# Substitutions at the Interface of a Minibinder and an SCP2 Domain

The target was an SCP2 domain-containing protein from Chloroflexota. Its binding site was a mostly helical surface, with nonpolar side chains lying among polar and charged ones.

Target sequence: MSYKFPSPEWVKAFEEQINSSDAYANAAKTWEGDITLIIDGGPAIYLDLWHGKCRAAEYLTDPHAKNPEFKITADIEKWKKVLAGKLDPVQGMVTRQLKLDGNLVKIMKNVKAAQELVRCATRVPTTFE

Starting binder, 69 residues: SEAEEVLELMVQYMKEQFGPRLAREFAQEVRRQLGGTNLSEKQKIDRIFDILAAAIRKGRAEQAAAANQ

Modelled complex:
Amino acid sequence: MSYKFPSPEWVKAFEEQINSSDAYANAAKTWEGDITLIIDGGPAIYLDLWHGKCRAAEYLTDPHAKNPEFKITADIEKWKKVLAGKLDPVQGMVTRQLKLDGNLVKIMKNVKAAQELVRCATRVPTTFE
Amino acid sequence: SEAEEVLELMVQYMKEQFGPRLAREFAQEVRRQLGGTNLSEKQKIDRIFDILAAAIRKGRAEQAAAANQ
């Protein structure tokens, strides 16, 4: 079954992928920080990430409903590339294809965790319709 | 120093993503631009990120050219 990106159902499936991934748990073992992934002009996905687990994942109709440590903003076409494995999220942030509000040095110290988080997202069966 | 730690992480990142040649070129460019400067640690880190962005763009362009051959 495929989930429309973005949707509450997609966000729940993403949370399940994060929390069932041994690779993510290991790579993000020491990570402390919540993140909102924002689609330009649209909704957002909030993730409470803590020590290799996603403690909460929320679909937000108001992208600023949370005050997370990190906000990452891009249009839907950039998010499609990330989910297709065609845009590495760190490369996207460094080259400003993804707009980061937050400390990029902390992200660079945790590249493997960021990459494994994206791999969890790529395992969600996804449609964009 | 924090700038040196960040540089080491970025060199390893470049090596894993684009191979040892582009990682060495990135490191050489950082040394060329920042060697002998009186920049603060924050200024050094900001400059290293700008250099990294250019190195990533070069690496991606080389990958795209190879894919079209």

All structures and effects on binding described here were computed, not measured.

On the target, Val90, Gln91, Val94 and Thr95 formed one helical stretch, next to Asp88 in a loop. Leu104, Val105, Met108, Lys109, Val111, Lys112 and Gln115 completed the site, which the binder covered with helices 1 and 3. Each variant carried one substitution in the binder and was compared with the template, the best design up to that point.

## Helices 1 and 3

V6F enlarged a helix 1 valine that rested against the target's Val105. The binder bearing V6F was predicted to stick far worse than the template, and the substitution was dropped. Phe6 lay against the target's Met108 instead, while binder Ala53 lost contact with target Thr95. A change so far away suggested that the bulky ring had shifted the binder on the site.

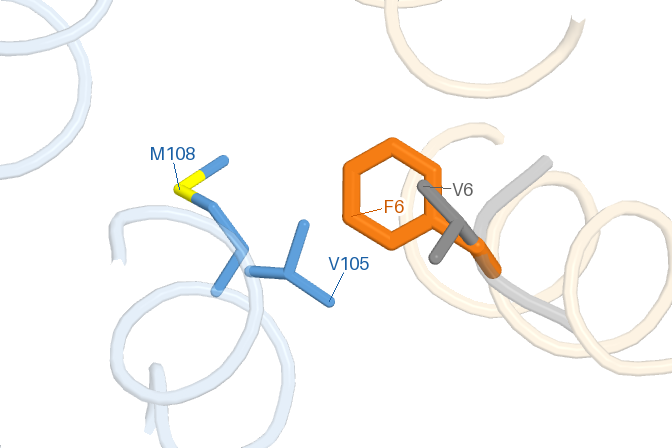
V6F near Val105 and Met108, with the old side chain in gray, the new one in orange and target residues in blue. Here and below, any dashes link polar atoms that lie close in one sampled model; the text follows the consensus of the predictions, so the two can differ.

R60T replaced a helix 3 arginine that grazed the target's Leu87, Gln91 and Gln97. The variant showed better predicted binding and became the template. Thr60 kept only a light touch on Gln91, so no new contact accounted for the gain.

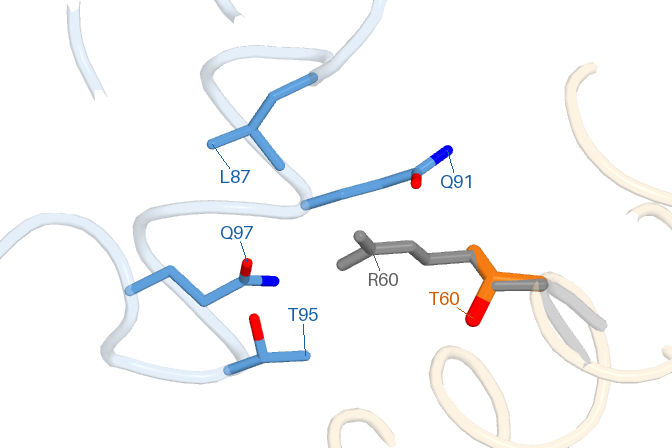
R60T with target residues Leu87, Gln91, Thr95 and Gln97.

I48L altered a helix 3 residue that had no stable contact with the target. The modelled complex was likely tighter, and Leu48 was carried forward. The leucine also stayed clear of the target, but binder Glu2 and Glu16 formed salt bridges to target Lys109 and Lys112, respectively, while binder Tyr13 left target Met108. Leucine generally suits helices better than isoleucine does, and it may have adjusted how the binder's helices sat together.

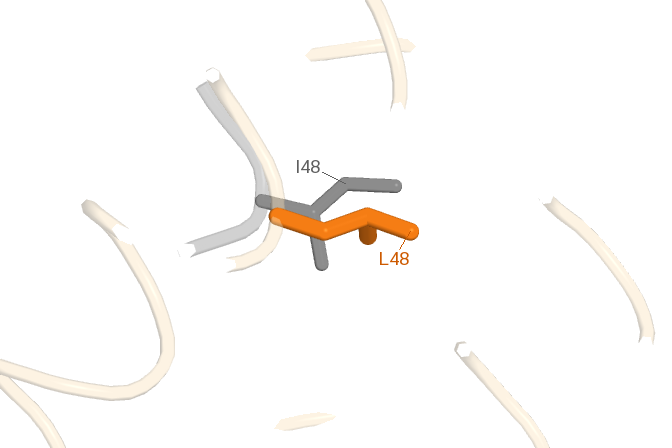
I48L, with no target residue near enough to be drawn.

Y13I replaced a helix 1 tyrosine that lay against the target's Val90, Gln91 and Val111 and hydrogen-bonded to Asp88 and the Gln91 backbone. With Y13I, the binder was predicted to hold the target far less firmly, so the template stood. Ile13 reached only the target's Met108 and Val111. Binder Met10 and Gln17 gained contacts with target Met108 and Gln91, respectively, and the Glu2 salt bridge disappeared. The short, branched side chain probably could not span the surface that the ring had covered.

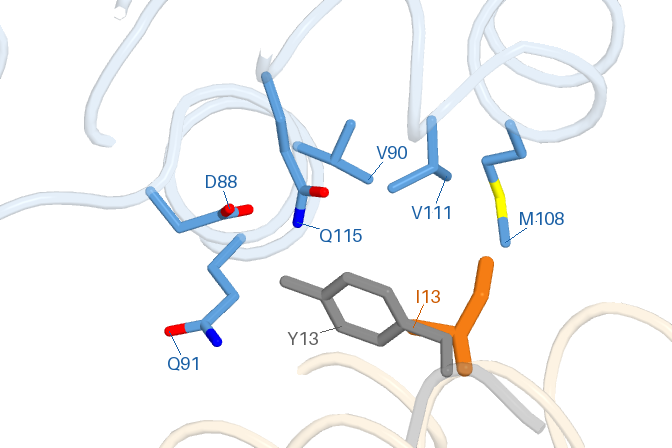
Y13I with target residues Asp88, Val90, Gln91, Met108 and Val111.

E16R reversed the charge of the helix 1 glutamate paired with the target's Lys112. Its computed effect on binding was negligible, and Glu16 stayed. Arg16 brushed the target's Val111 and Gln115, while binder Tyr13 regained target Met108 and binder Gln17 hydrogen-bonded to Gln115. Either these contacts offset the lost salt bridge, or the bridge was worth little.

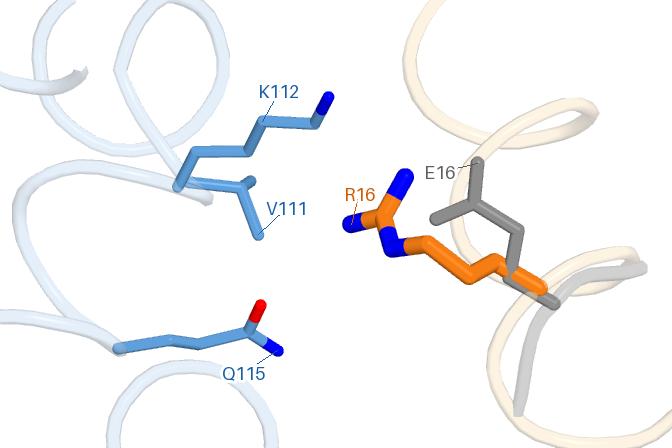
E16R with target residues Val111, Lys112 and Gln115.

L52F put a ring in helix 3 where leucine met the target's Val94 and Met108. This binder was expected to bind about as tightly as the template and was not adopted. Phe52 met the same partners, suggesting room for either nonpolar side chain. Binder Glu5 gained a salt bridge to target Lys109, and Tyr13 moved its hydrogen bond from the backbone of target Gln91 to its side chain.

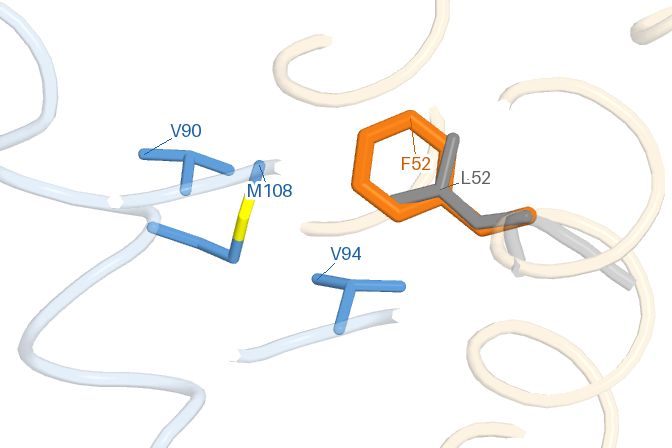
L52F with target residues Val90, Val94 and Met108.

Y13F removed the hydroxyl from the helix 1 tyrosine that hydrogen-bonded to the target's Asp88 and Gln91 backbone. The binder bearing Y13F was predicted to stick better and became the template. Phe13 lacked those bonds but nestled against the target's Asp88, Val90, Gln91, Met108 and Val111. Taken with Y13I, this pointed to the ring as the useful part. A hydroxyl must shed water to enter an interface, and its hydrogen bonds here may not have repaid that cost.

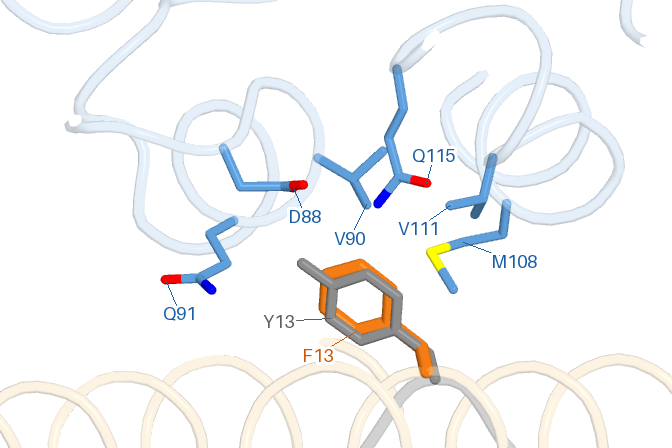
Y13F with target residues Asp88, Val90, Gln91, Met108 and Val111.

## Around the target's Thr95, Lys109 and Lys112

R57G removed a helix 3 side chain that by then only skimmed the target's Thr95. The variant showed essentially unchanged predicted binding and was not kept. Gly57 made no lasting target contact, which suggested that the arginine had contributed little.

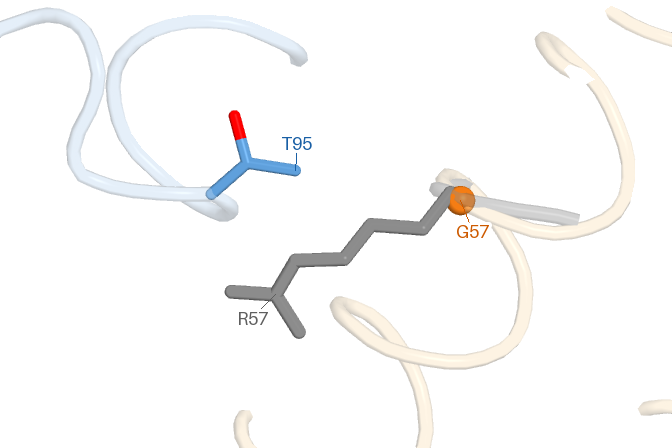
R57G with target residue Thr95.

E16D shortened the acidic helix 1 side chain that bridged to the target's Lys112. The modelled complex was likely no different in strength, and the template was retained. Asp16 had no consistent partner, and binder Phe13 slipped off target Asp88. With nothing replacing it, the salt bridge appeared dispensable.

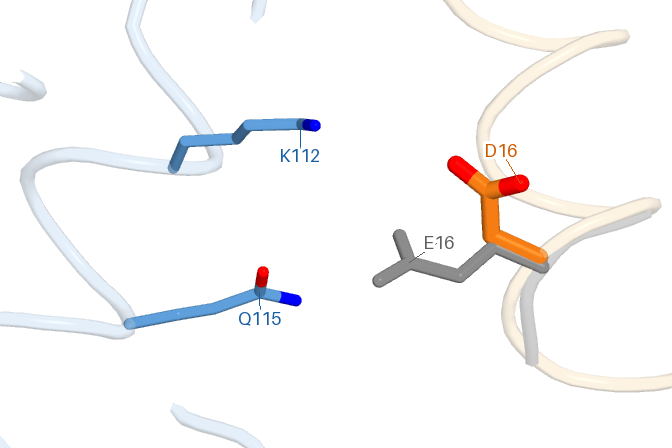
E16D with target residues Lys112 and Gln115.

E16L exchanged the same partner of target Lys112 for a nonpolar residue. In the prediction, the binder held the target about as firmly, and Glu16 again remained. Leu16 did not engage the target, and Phe13 again lost target Asp88. Exposed salt bridges compete with water, which may explain why charge mattered so little here.

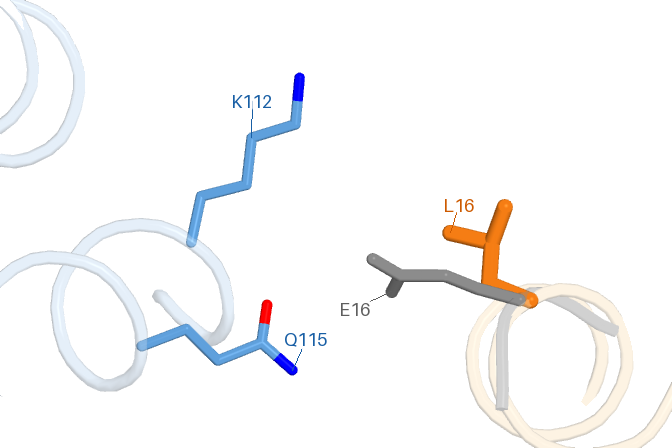
E16L with target residues Lys112 and Gln115.

L9V trimmed a helix 1 leucine that leaned on the target's Lys109. The computed effect was neutral, and Leu9 stayed. Val9 touched target Met108 instead, and binder Glu5 took over the Lys109 salt bridge from Glu2, apparently an even trade.

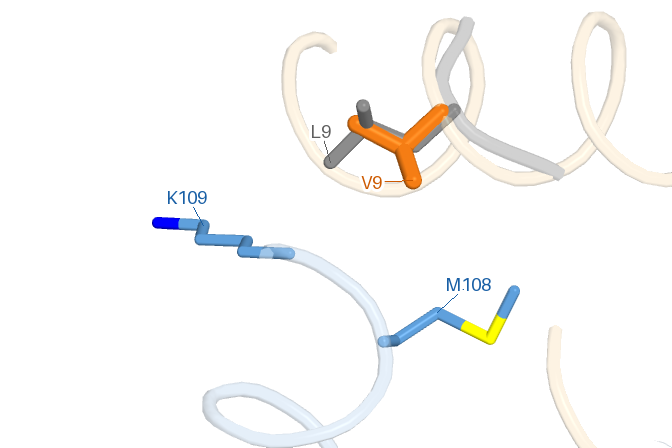
L9V with target residues Met108 and Lys109.

R57Y placed an aromatic residue in helix 3 where arginine skimmed the target's Thr95. This binder was expected to bind about as tightly as the template, which was kept. Tyr57 pressed against Thr95 and hydrogen-bonded to its backbone, showing that added contacts need not strengthen predicted binding.

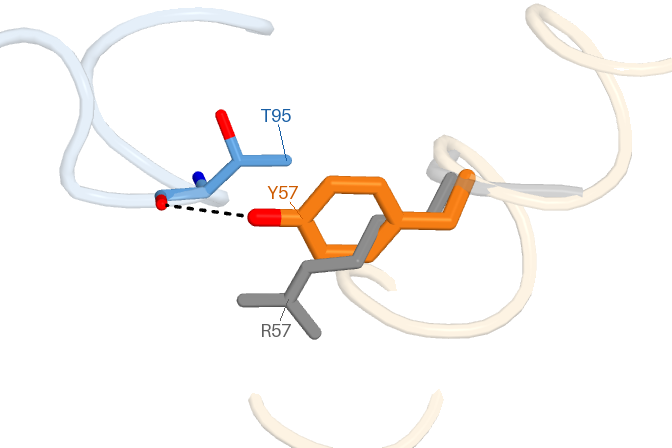
R57Y with target residue Thr95.

## Helix 3 beside the target's Gln91 and Thr95

I56H introduced a polar ring in place of the isoleucine seated on the target's Gln91, Val94 and Thr95. The binder bearing I56H was predicted to stick far worse and was set aside. It could not be placed reliably on the target, so its contacts were unknown. Histidine may have matched this patch poorly in both shape and polarity.

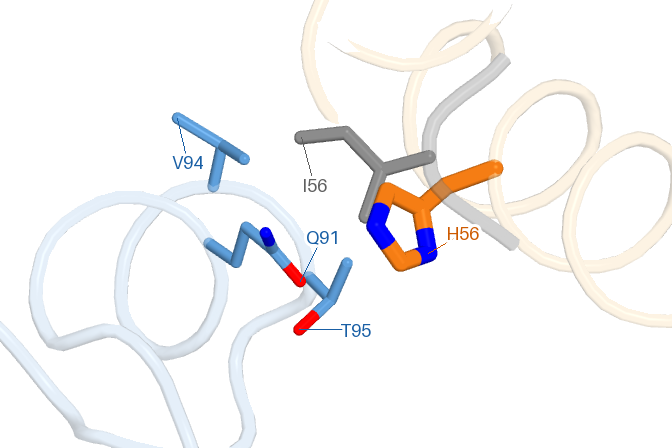
I56H with target residues Gln91, Val94 and Thr95.

R57E reversed the charge of the neighboring arginine, which lightly touched the target's Thr95. The variant showed about the same predicted binding and was not adopted. Glu57 touched Thr95 just as lightly, and binder Phe13 lost target Asp88. Since glycine, tyrosine and glutamate all served, position 57 seemed to matter little.

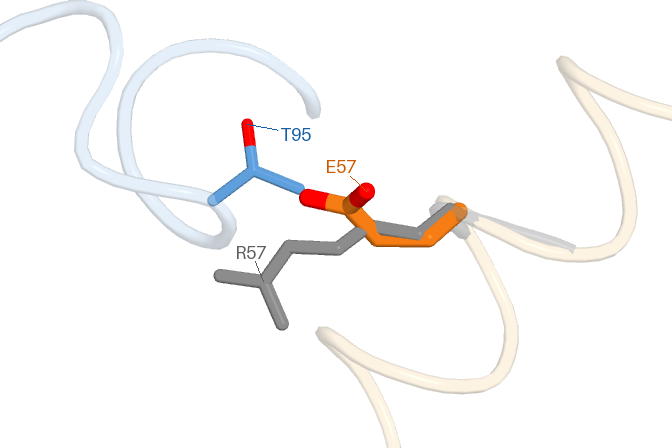
R57E with target residue Thr95.

T60R restored the original arginine where threonine grazed the target's Gln91. The modelled complex was likely no tighter or looser, so Thr60 remained. Arg60 now lay along Gln91 and hydrogen-bonded both to it and to the backbone of target Lys86. The reversal did not mirror the earlier gain from R60T, perhaps because arginine was better placed in a binder carrying I48L/Y13F.

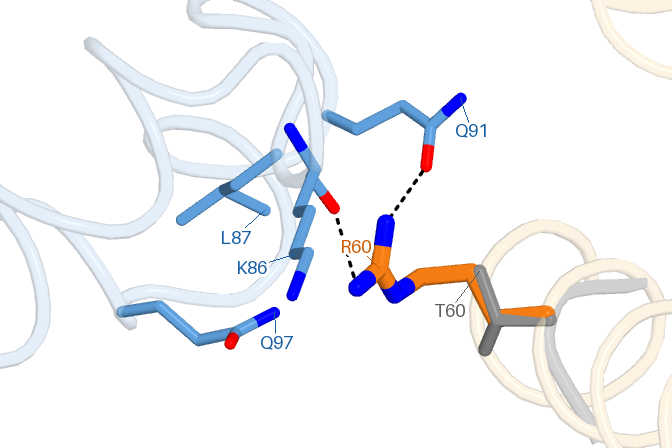
T60R with target residues Lys86, Leu87, Gln91 and Gln97.

## The target surface from Leu104 to Lys109

E2M replaced the helix 1 glutamate that formed a salt bridge with the target's Lys109. With E2M, the binder was predicted to hold the target about as firmly, and the template stood. Met2 found no stable partner, and binder Phe13 lost target Asp88. This salt bridge also seemed to add little.

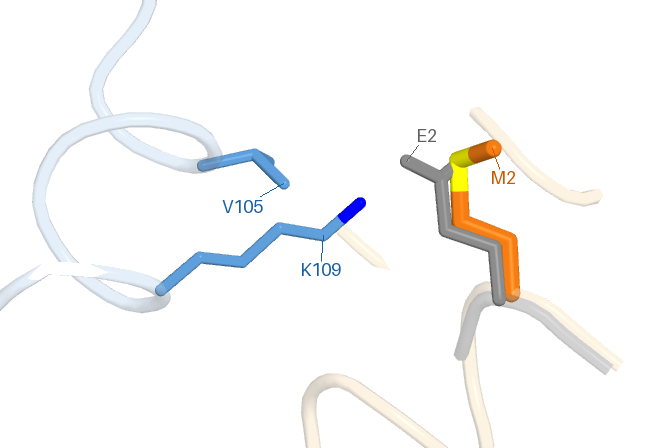
E2M with target residues Val105 and Lys109.

I45F enlarged a helix 3 residue that only just reached the target's Val105. Its computed effect on binding was negligible, and Ile45 was retained. Phe45 settled against Val105, and binder Glu2 made closer contact with target Lys109, but the extra packing apparently offered no net benefit.

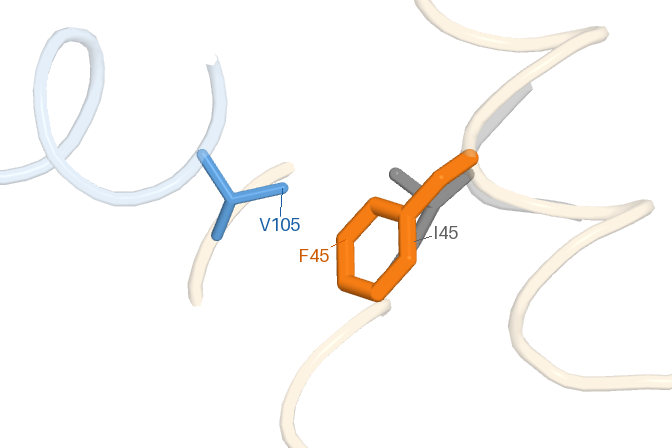
I45F with target residue Val105.

F49W enlarged the helix 3 ring that sat among the target's Val94, Leu104, Val105 and Met108. This binder was expected to bind far less tightly, and Phe49 stayed. Trp49 lost Val105 but kept the other partners. Although binder Leu9 gained target Met108, the Glu2 and Glu16 salt bridges broke and Phe13 left target Asp88. Such losses had been tolerated in other variants, so the likelier cause was a poor fit of the larger ring in the nonpolar patch.

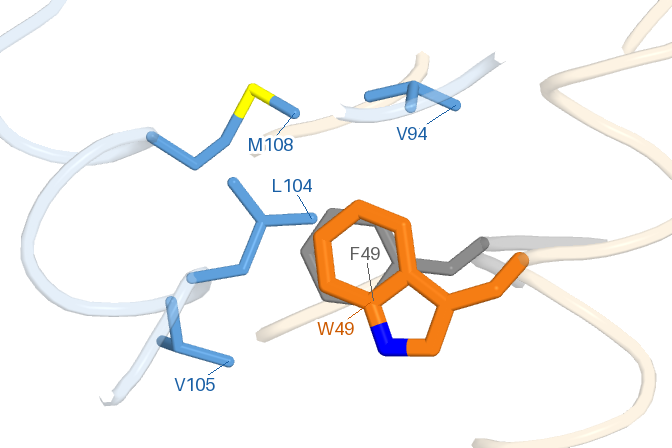
F49W with target residues Val94, Leu104, Val105 and Met108.

## The whole interface

The best design overall was Y13F/I48L/R60T. Its predicted binding was far better than that of the starting binder, and its interface was modelled with confidence.

Final sequence: SEAEEVLELMVQFMKEQFGPRLAREFAQEVRRQLGGTNLSEKQKIDRLFDILAAAIRKGTAEQAAAANQ

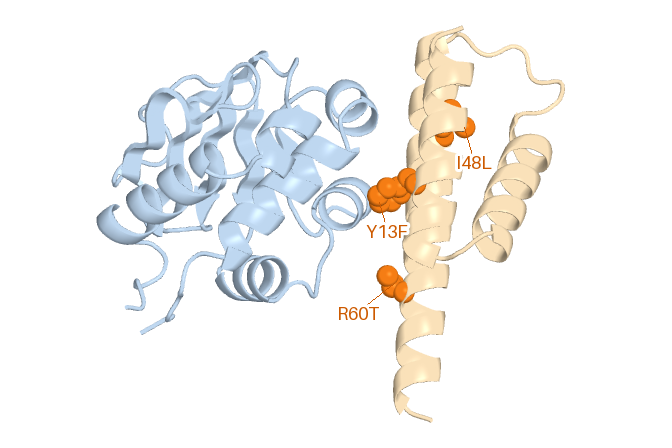
The final complex, with the target in pale blue, the binder in pale orange and the Y13F/I48L/R60T side chains as orange spheres.

The predictions favored a binder that met this target with well-fitted nonpolar side chains. On helix 1, position 13 did best with phenylalanine, which covered the target's Val90, Gln91, Met108 and Val111. On helix 3, they favored phenylalanine at 49, against the target's Val94, Leu104, Val105 and Met108, and isoleucine at 56, against its Gln91, Val94 and Thr95. Binder Ala53 and either leucine or phenylalanine at 52 completed this surface, with Gln17 and Phe18 meeting target Gln91. Leucine at 48 appeared to help indirectly, whereas threonine at 60 had an advantage only in the starting background.

The changes to avoid, according to the predictions, were extra bulk at binder positions 6 and 49, loss of the ring at 13, and a polar ring at 56. Positions 2, 9, 16, 45 and 57 accepted every replacement tried, and salt bridges to the target's lysines counted for little in predicted binding beside the size and shape of the nonpolar residues.